Mutating a minibinder against a homocysteine methyltransferase

The target was 5-methyltetrahydropteroyltriglutamate--homocysteine methyltransferase from Actinomycetota, possibly a single domain of it: MPFAETVDLVLTVAARTYSFEAANPRHEHEYHLWEDVTLPDGKVLMPGMITDASNIVEHPELIAERLERYARLVGRDHVVAGADCGFSSQATYRPEVEPRVMWAKFDALAEGARIASGRLWR

The starting design was an 80-residue minibinder: SYVPDAEWAELRAQLRVSLGPDRSDAEVDRVFARLRDLFERKAAAEPDRRPIHARWVALRGAVASGDPDPDRFERFLRRH

A model of the two together, with the target as the first chain:
């Protein structure tokens, strides 16, 4: 989804949490577009931190840095860690990632979020 | 952190799909109940997890992966 449609959707939809792809080459640069957006109280972004587009396991520190830069832009209470694969209710996801790599990515996601949470709340 | 019932219902529906048609609804319900119980007990034990819901997202993503082995989901939750 293009960046402009994403921001408009978040601001007009009643749902509390908005999930979107953010960890693949098509979208990873788009975090900075939130610099000019003030989220309403109660709204939470769930940007993807791991991608289904490669078999390279993301480093937990990279995931933590991805979370933190969103948190600096929109507020630590407005961000949670997402995953590009498997988070959409549209069920169009078809993983190209090997199962063993996928589980390693989920382990990295959990660790990266723990690192970021420790920094954002300490 | 607190997860709404609607999101748990979505997870259960995806778990039904991922575990496959050969598993009974009763087995799916037992797996779901175990995963929810484990998640909520760990959530109660870790009070600073509210700002970042990585465990929930990771569980949701893992179930959506289509892995048919319920023990892998449980081991994942025990690790994190």
């Amino acid at each position: 989804m293009p960046f402009a449609e994403t921001v408009d959707l978040v601001l007009t939809v009643a749902a509390r949490t908005y999930s979107f792809e953010a960890a693949n080459p098509r979208h990873e640069h788009e975090y900075h577009l939130w610099e000019d957006v003030t989220l309403p109280d109660g709204k939470v972004l769930m940007p993807g931190m791991i991608t289904d587009a490669s078999n390279i396991v993301e480093h937990p520190e990279l995931i933590a840095e991805r979370l933190e830069r969103y948190a600096r832009l929109v507020g630590r209470d407005h961000v949670v860690a997402g995953a590009d694969c498997g988070f959409s209710s549209q069920a169009t996801y078809r993983p190209e990632v090997e199962p063993r790599v996928m589980w390693a990515k989920f382990d990295a996601l959990a660790e990266g979020a723990r690192i970021a949470s420790g920094r954002l709340w300490r | 952190s607190y997860v709404p019932d609607a999101e748990w219902a979505e997870l259960r529906a995806q778990l039904r799909v991922s575990l496959g048609p050969d598993r009974s609804d009763a087995e799916v319900d037992r797996v779901f109940a175990r995963l929810r119980d484990l998640f909520e007990r760990k959530a109660a034990a870790e009070p600073d997890r509210r700002p970042i819901h990585a465990r929930w997202v990771a569980l949701r993503g893992a179930v959506a992966s289509g892995d048919p082995d319920p023990d892998r989901f449980e081991r994942f939750l025990r690790r994190h």

The site combined a helical face of the target, running from Met102 to Leu120, with neighboring loop residues that included Val80 and Ala81. The binder met it mainly through its third and fourth helices. All structures and binding effects described here were computed, and none were measured. Each step mutated the incumbent, the best binder design so far, and was compared with it.

Step 1. V57T/R72M/F73S was predicted to bind much more weakly and was dropped. Binder Val57 had rested against target Ala81, while binder Arg72 and Phe73 lay against target Trp103. Threonine and serine put hydroxyls where nonpolar packing had been, which may have been costly, but the variant could not be placed reliably and no single mutation could be blamed.

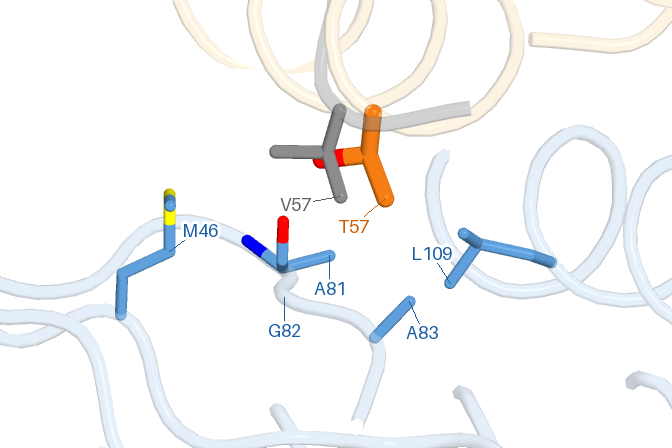
V57T near target Ala81, Gly82 and Leu109, overlaid on the earlier pose, with the old side chain gray, the new one orange and target residues blue. Dashes in these pictures mark polar contacts in a single prediction; the discussion ignores those that don't recur across predictions.

Step 2. A58Y left predicted binding essentially unchanged, so the incumbent stayed. In helix 3, Ala58 had only grazed target Phe106, whereas tyrosine packed against both Phe106 and Trp103. The binder shifted toward target Leu109 and Ala110, but its Asp67, Phe73 and Phe76 lost their hold on Trp103. The gains and losses may have cancelled.

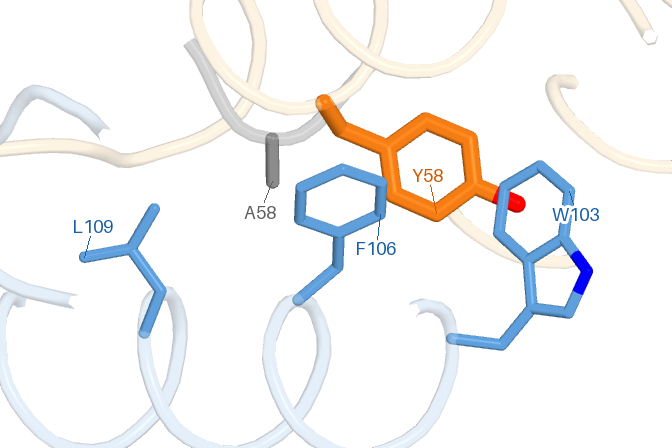
A58Y with target Trp103, Phe106 and Leu109.

Step 3. H53N was a far better predicted binder and became the incumbent. Both histidine and asparagine packed on target Val80, but the pose moved: binder Ala54 now met target Leu109 and Ala110, and binder Val57 reached Leu109. The smaller side chain may have let helix 3 settle more comfortably, although similar gains had brought no net benefit in step 2.

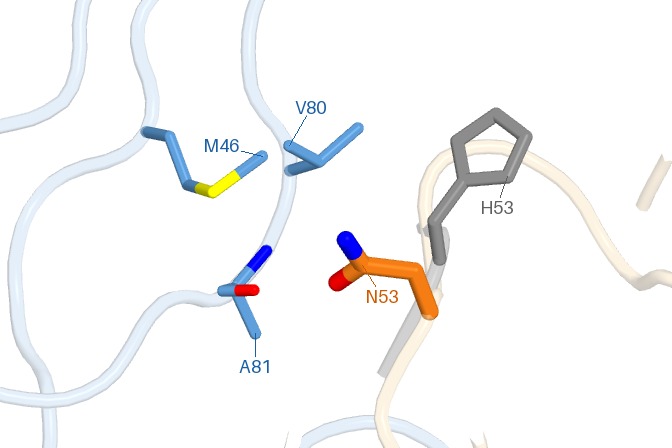
H53N with target Met46, Val80 and Ala81.

Step 4. With S18E/I52L/N53F, predicted binding was greatly reduced, and the variant was discarded. Binder Ser18 had made no lasting contact, Ile52 had touched target Ala113 and Ser117, and Asn53 had sat on target Val80. Phenylalanine may have been too bulky beside that loop, but no dependable pose emerged to support the idea.

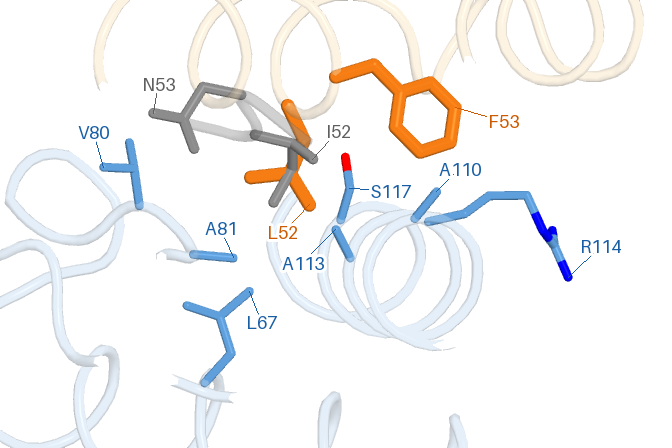
I52L and N53F with target Val80, Ala81, Ala113 and Ser117.

Step 5. P51E/V57L/D67L was predicted to be strongly deleterious and was set aside. Binder Pro51 had packed on target Val79 and Val80, and Val57 on target Gly82 and Leu109; binder Asp67 no longer had a steady partner. A charge beside the valines or a longer side chain at 57 could have fitted badly, though the new pose was too uncertain to tell.

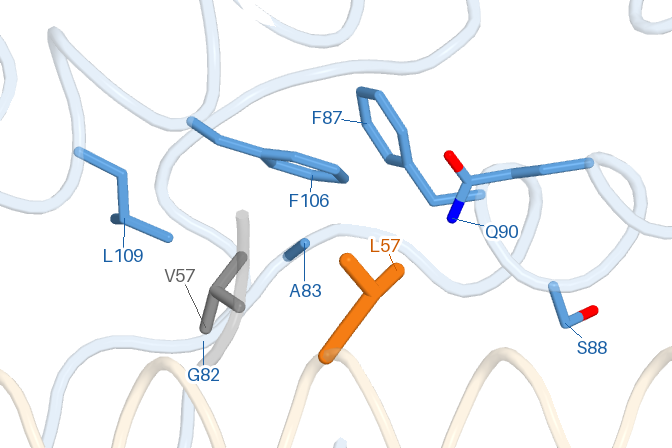
V57L with target Gly82, Phe87, Phe106 and Leu109.

Step 6. V17L was a poorer predicted binder, and the incumbent was kept. Val17, in helix 1, had touched target Ala91. Leucine did not sustain that contact, and binder Asn53 lost its packing on target Val80. Valine's shorter shape apparently suited this spot better, even though both residues are hydrophobic.

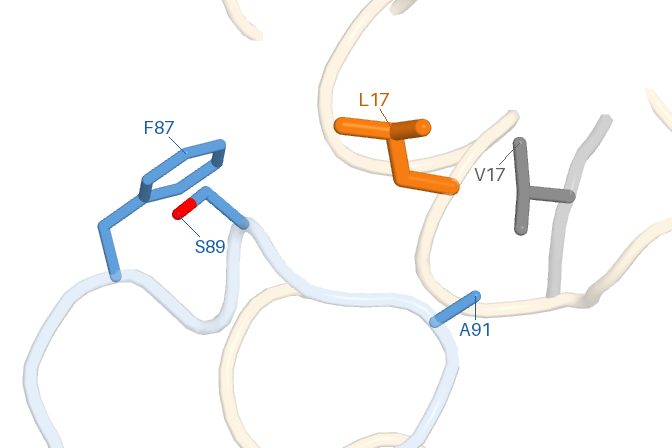
V17L with target Phe87, Ser89 and Ala91.

Step 7. R50L/A54V/A62G was predicted to bind more tightly, and all three mutations were carried forward. Binder Arg50 had merely brushed target Ser117 and Trp121, whereas leucine packed on Val80 and Ser117. Val54 kept alanine's contacts with target Leu109 and Ala110, offering them more nonpolar surface, while Gly62 largely gave up packing on target Trp103. Binder Arg49 gained a hydrogen bond to the backbone of target Arg76 and contacts with Asp77 and Val80; binder Ile52 left target Ala113. Fuller hydrophobic packing was a plausible explanation, but no mutation was isolated.

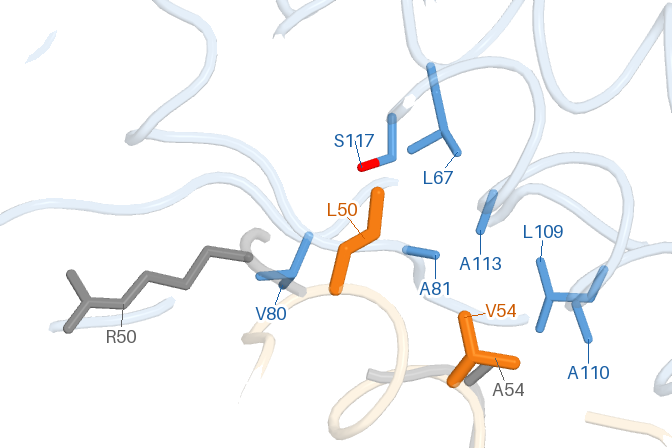
R50L and A54V with target Val80, Leu109, Ala110 and Ser117.

Step 8. E10Q/G66V/F76G sharply reduced predicted binding and was not kept. Binder Glu10 and Gly66 had made little or no contact, but Phe76, in helix 4, had packed against target Trp103, Phe106 and Ala110. Glycine removes that ring and tends to destabilize helices, making F76G the likeliest cause, although the variant had no trustworthy pose.

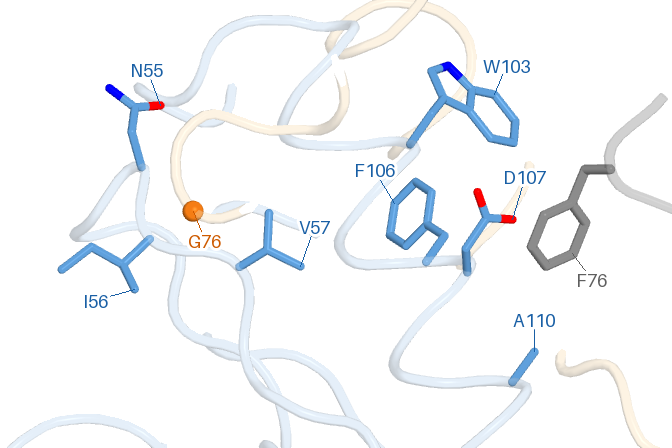
F76G overlaid on the earlier pose, with target Trp103, Phe106 and Ala110.

Step 9. N53V/V63E/H80L was a much poorer predicted binder and was rejected. In the incumbent, Asn53 now hydrogen-bonded to the backbone of target Ala81 as well as touching Val80. Binder His80 hydrogen-bonded to target Asp107 and packed on Ala110, while binder Val63 had no regular partner. Valine and leucine side chains cannot form hydrogen bonds, a possible reason why no convincing pose was found.

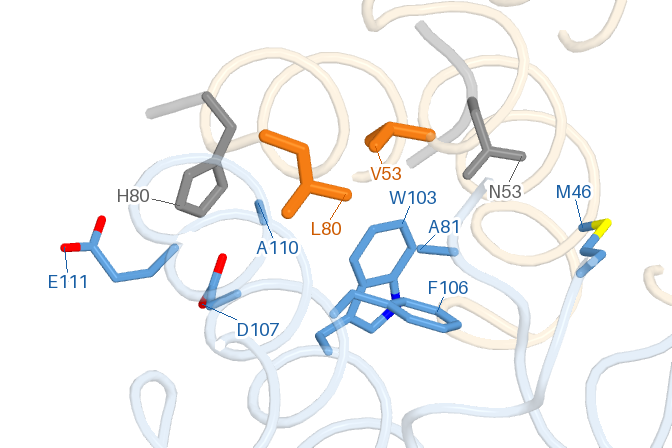
H80L and N53V overlaid on the earlier pose, with target Ala81, Asp107 and Ala110.

Step 10. L50R/N53L/V54S was predicted to bind far more weakly, leaving the incumbent in place. It put a charge back near target Val80 and Ser117, removed the amide that bonded to target Ala81, and set a small polar residue where valine had met target Leu109 and Ala110. Any of these could have mattered, and the variant's placement remained unresolved.

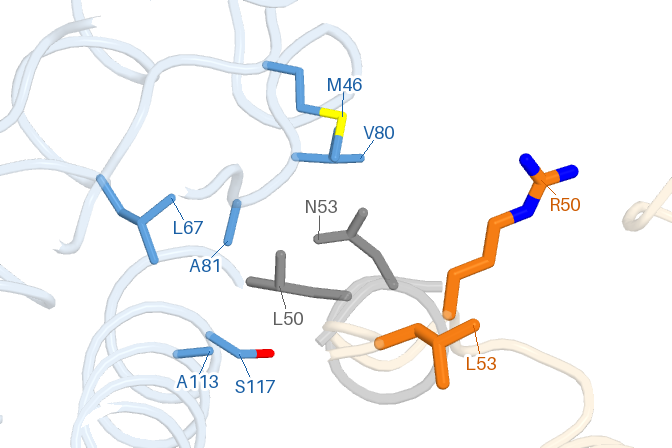
L50R and N53L overlaid on the earlier pose, with target Val80, Ala81 and Ser117.

Step 11. P51L improved predicted binding and gave a new incumbent. Pro51 had by then lost steady contact with the target, whereas leucine packed against target Ala110 and Arg114, whose long side chain offers nonpolar surface. Binder Asp48 gained a hydrogen bond to target Ser117, and binder His80 a backbone hydrogen bond to Arg114. These additions apparently outweighed binder Arg55 approaching the like-charged Arg114, and binder Arg49 and Val57 losing their packing on target Val80 and Leu109, respectively.

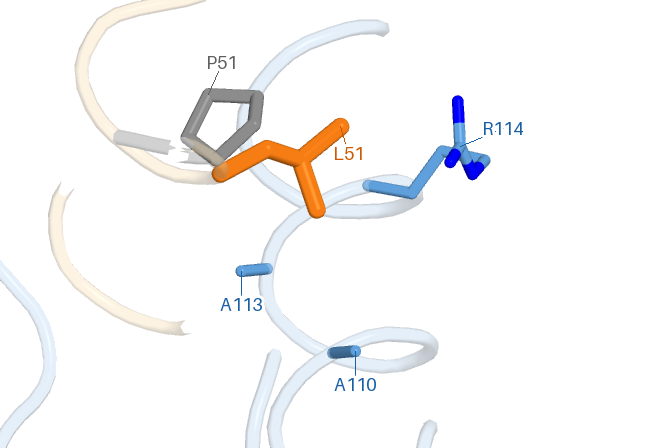
P51L with target Ala110, Ala113 and Arg114.

Step 12. Predicted binding fell steeply with L51S/N53F/G61I, which was discarded. Binder Ser51 lost leucine's packing on target Ala110 and Arg114, and binder His80 lost its bond to Arg114. Phe53 touched target Met46 and Val80 but gave up the hydrogen bond to Ala81. Binder Ile61 packed on target Phe87 and Phe106, which glycine had only skimmed. The added hydrophobic contacts seemingly could not compensate.

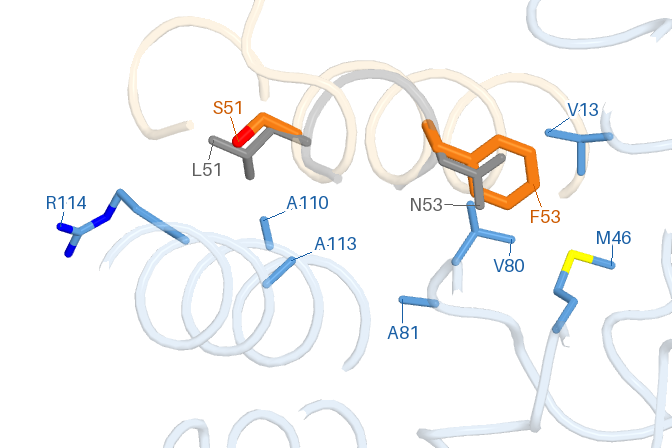
N53F and L51S with target Met46, Val80, Ala81, Ala110 and Arg114.

Step 13. Y2F was predicted to be neutral and was not adopted. Tyr2, in the binder's opening loop, had scarcely reached target Val80, and phenylalanine made no steady contact. Binder Arg49 gained a hydrogen bond to the backbone of target Val79 without evident benefit. The tyrosine hydroxyl seemed dispensable.

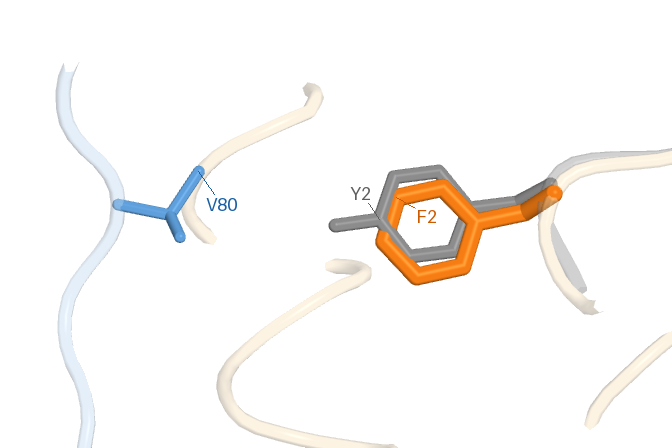
Y2F with target Val80.

Step 14. R79S made little difference to predicted binding, so arginine stayed. Binder Arg79, in helix 4, had formed a salt bridge with target Asp107, while serine only grazed target Arg114. Binder Arg49 again bonded to the target's Val79 backbone. Salt bridges often contribute little when water competes for the charges, which may have applied here.

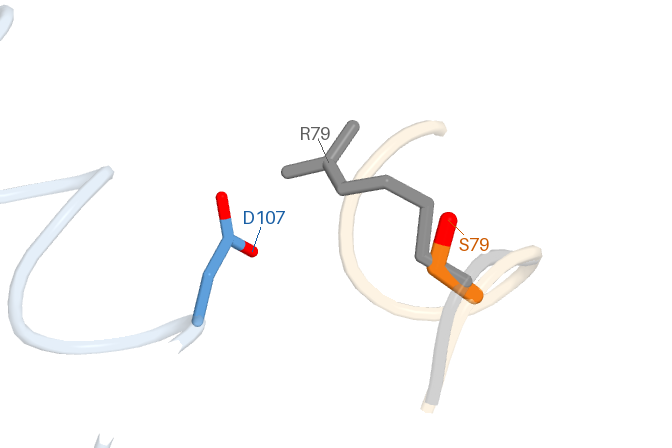
R79S with target Asp107.

Step 15. L51M/A58S/R72Q was predicted to be highly deleterious and was dropped. Binder Leu51 had packed on target Ala110 and Arg114, Ala58 on target Phe106, and Arg72 on target Trp103. Serine added polarity beside an aromatic ring, and glutamine removed a cation that could interact favorably with tryptophan. Without a reliable pose, these explanations remained conjecture.

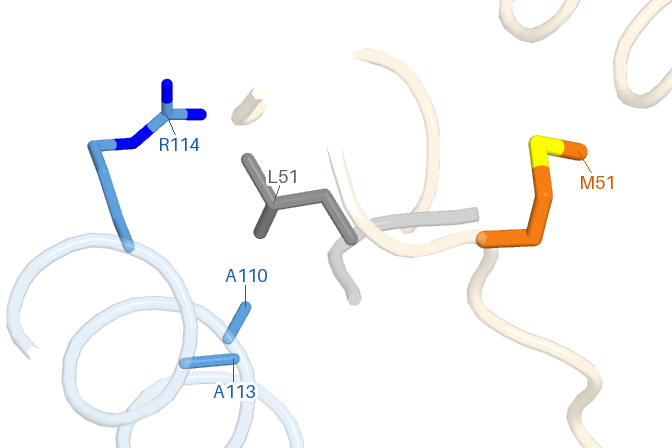
L51M overlaid on the earlier pose, with target Ala110, Ala113 and Arg114.

Step 16. R49L/L51F/N53L was a far poorer predicted binder and did not replace the incumbent. Binder Leu49 lost arginine's hydrogen bond to the backbone of target Asp77, and Leu53 kept target Val80 but lost the bond to Ala81. The pose shifted, with binder Phe51 meeting target Ala113 in place of Ala110, and the hydrogen bonds to target Ser117 and Arg114 disappeared. Trading polar anchors for nonpolar bulk probably contributed.

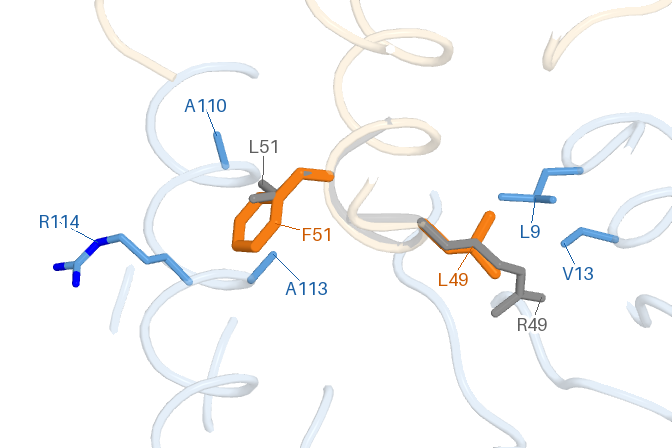
R49L and L51F with target Leu9, Ala110, Ala113 and Arg114, the old binder overlaid on the new pose.

The best design overall came from step 11. It carried R50L/P51L/H53N/A54V/A62G, had a confidently modelled interface, and was predicted to bind much more tightly than the start: SYVPDAEWAELRAQLRVSLGPDRSDAEVDRVFARLRDLFERKAAAEPDRLLINVRWVALRGGVASGDPDPDRFERFLRRH

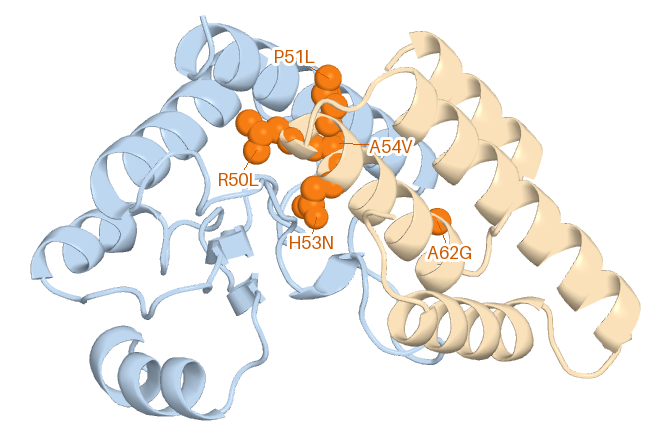
The final complex, with the target pale blue, the binder pale orange and side chains differing from the start as orange spheres.

For this target, the predictions favored a helix 3 that combined aliphatic packing with a compact polar anchor. The clearest preferences, each tested alone, were Asn53 beside target Val80 and Ala81, and Leu51 against target Ala110 and Arg114. Binder Leu50 on target Val80, Ser117 and Trp121, and binder Val54 on target Leu109 and Ala110, were supported only as part of a group. In helix 1, Val17 was preferred to leucine.

The modelled interface also relied on binder Arg72 and Phe76 covering target Trp103, Ala58 and Phe76 covering target Phe106, and hydrogen bonds from binder Asp48, Arg49 and His80. The predictions argued against hydrophobic replacements at 53 and against stripping those packing or hydrogen-bonding groups, though that evidence came from combined mutations. Neither the Arg79 salt bridge nor the Tyr2 hydroxyl appeared necessary, and a larger aromatic residue at 58 brought no predicted gain.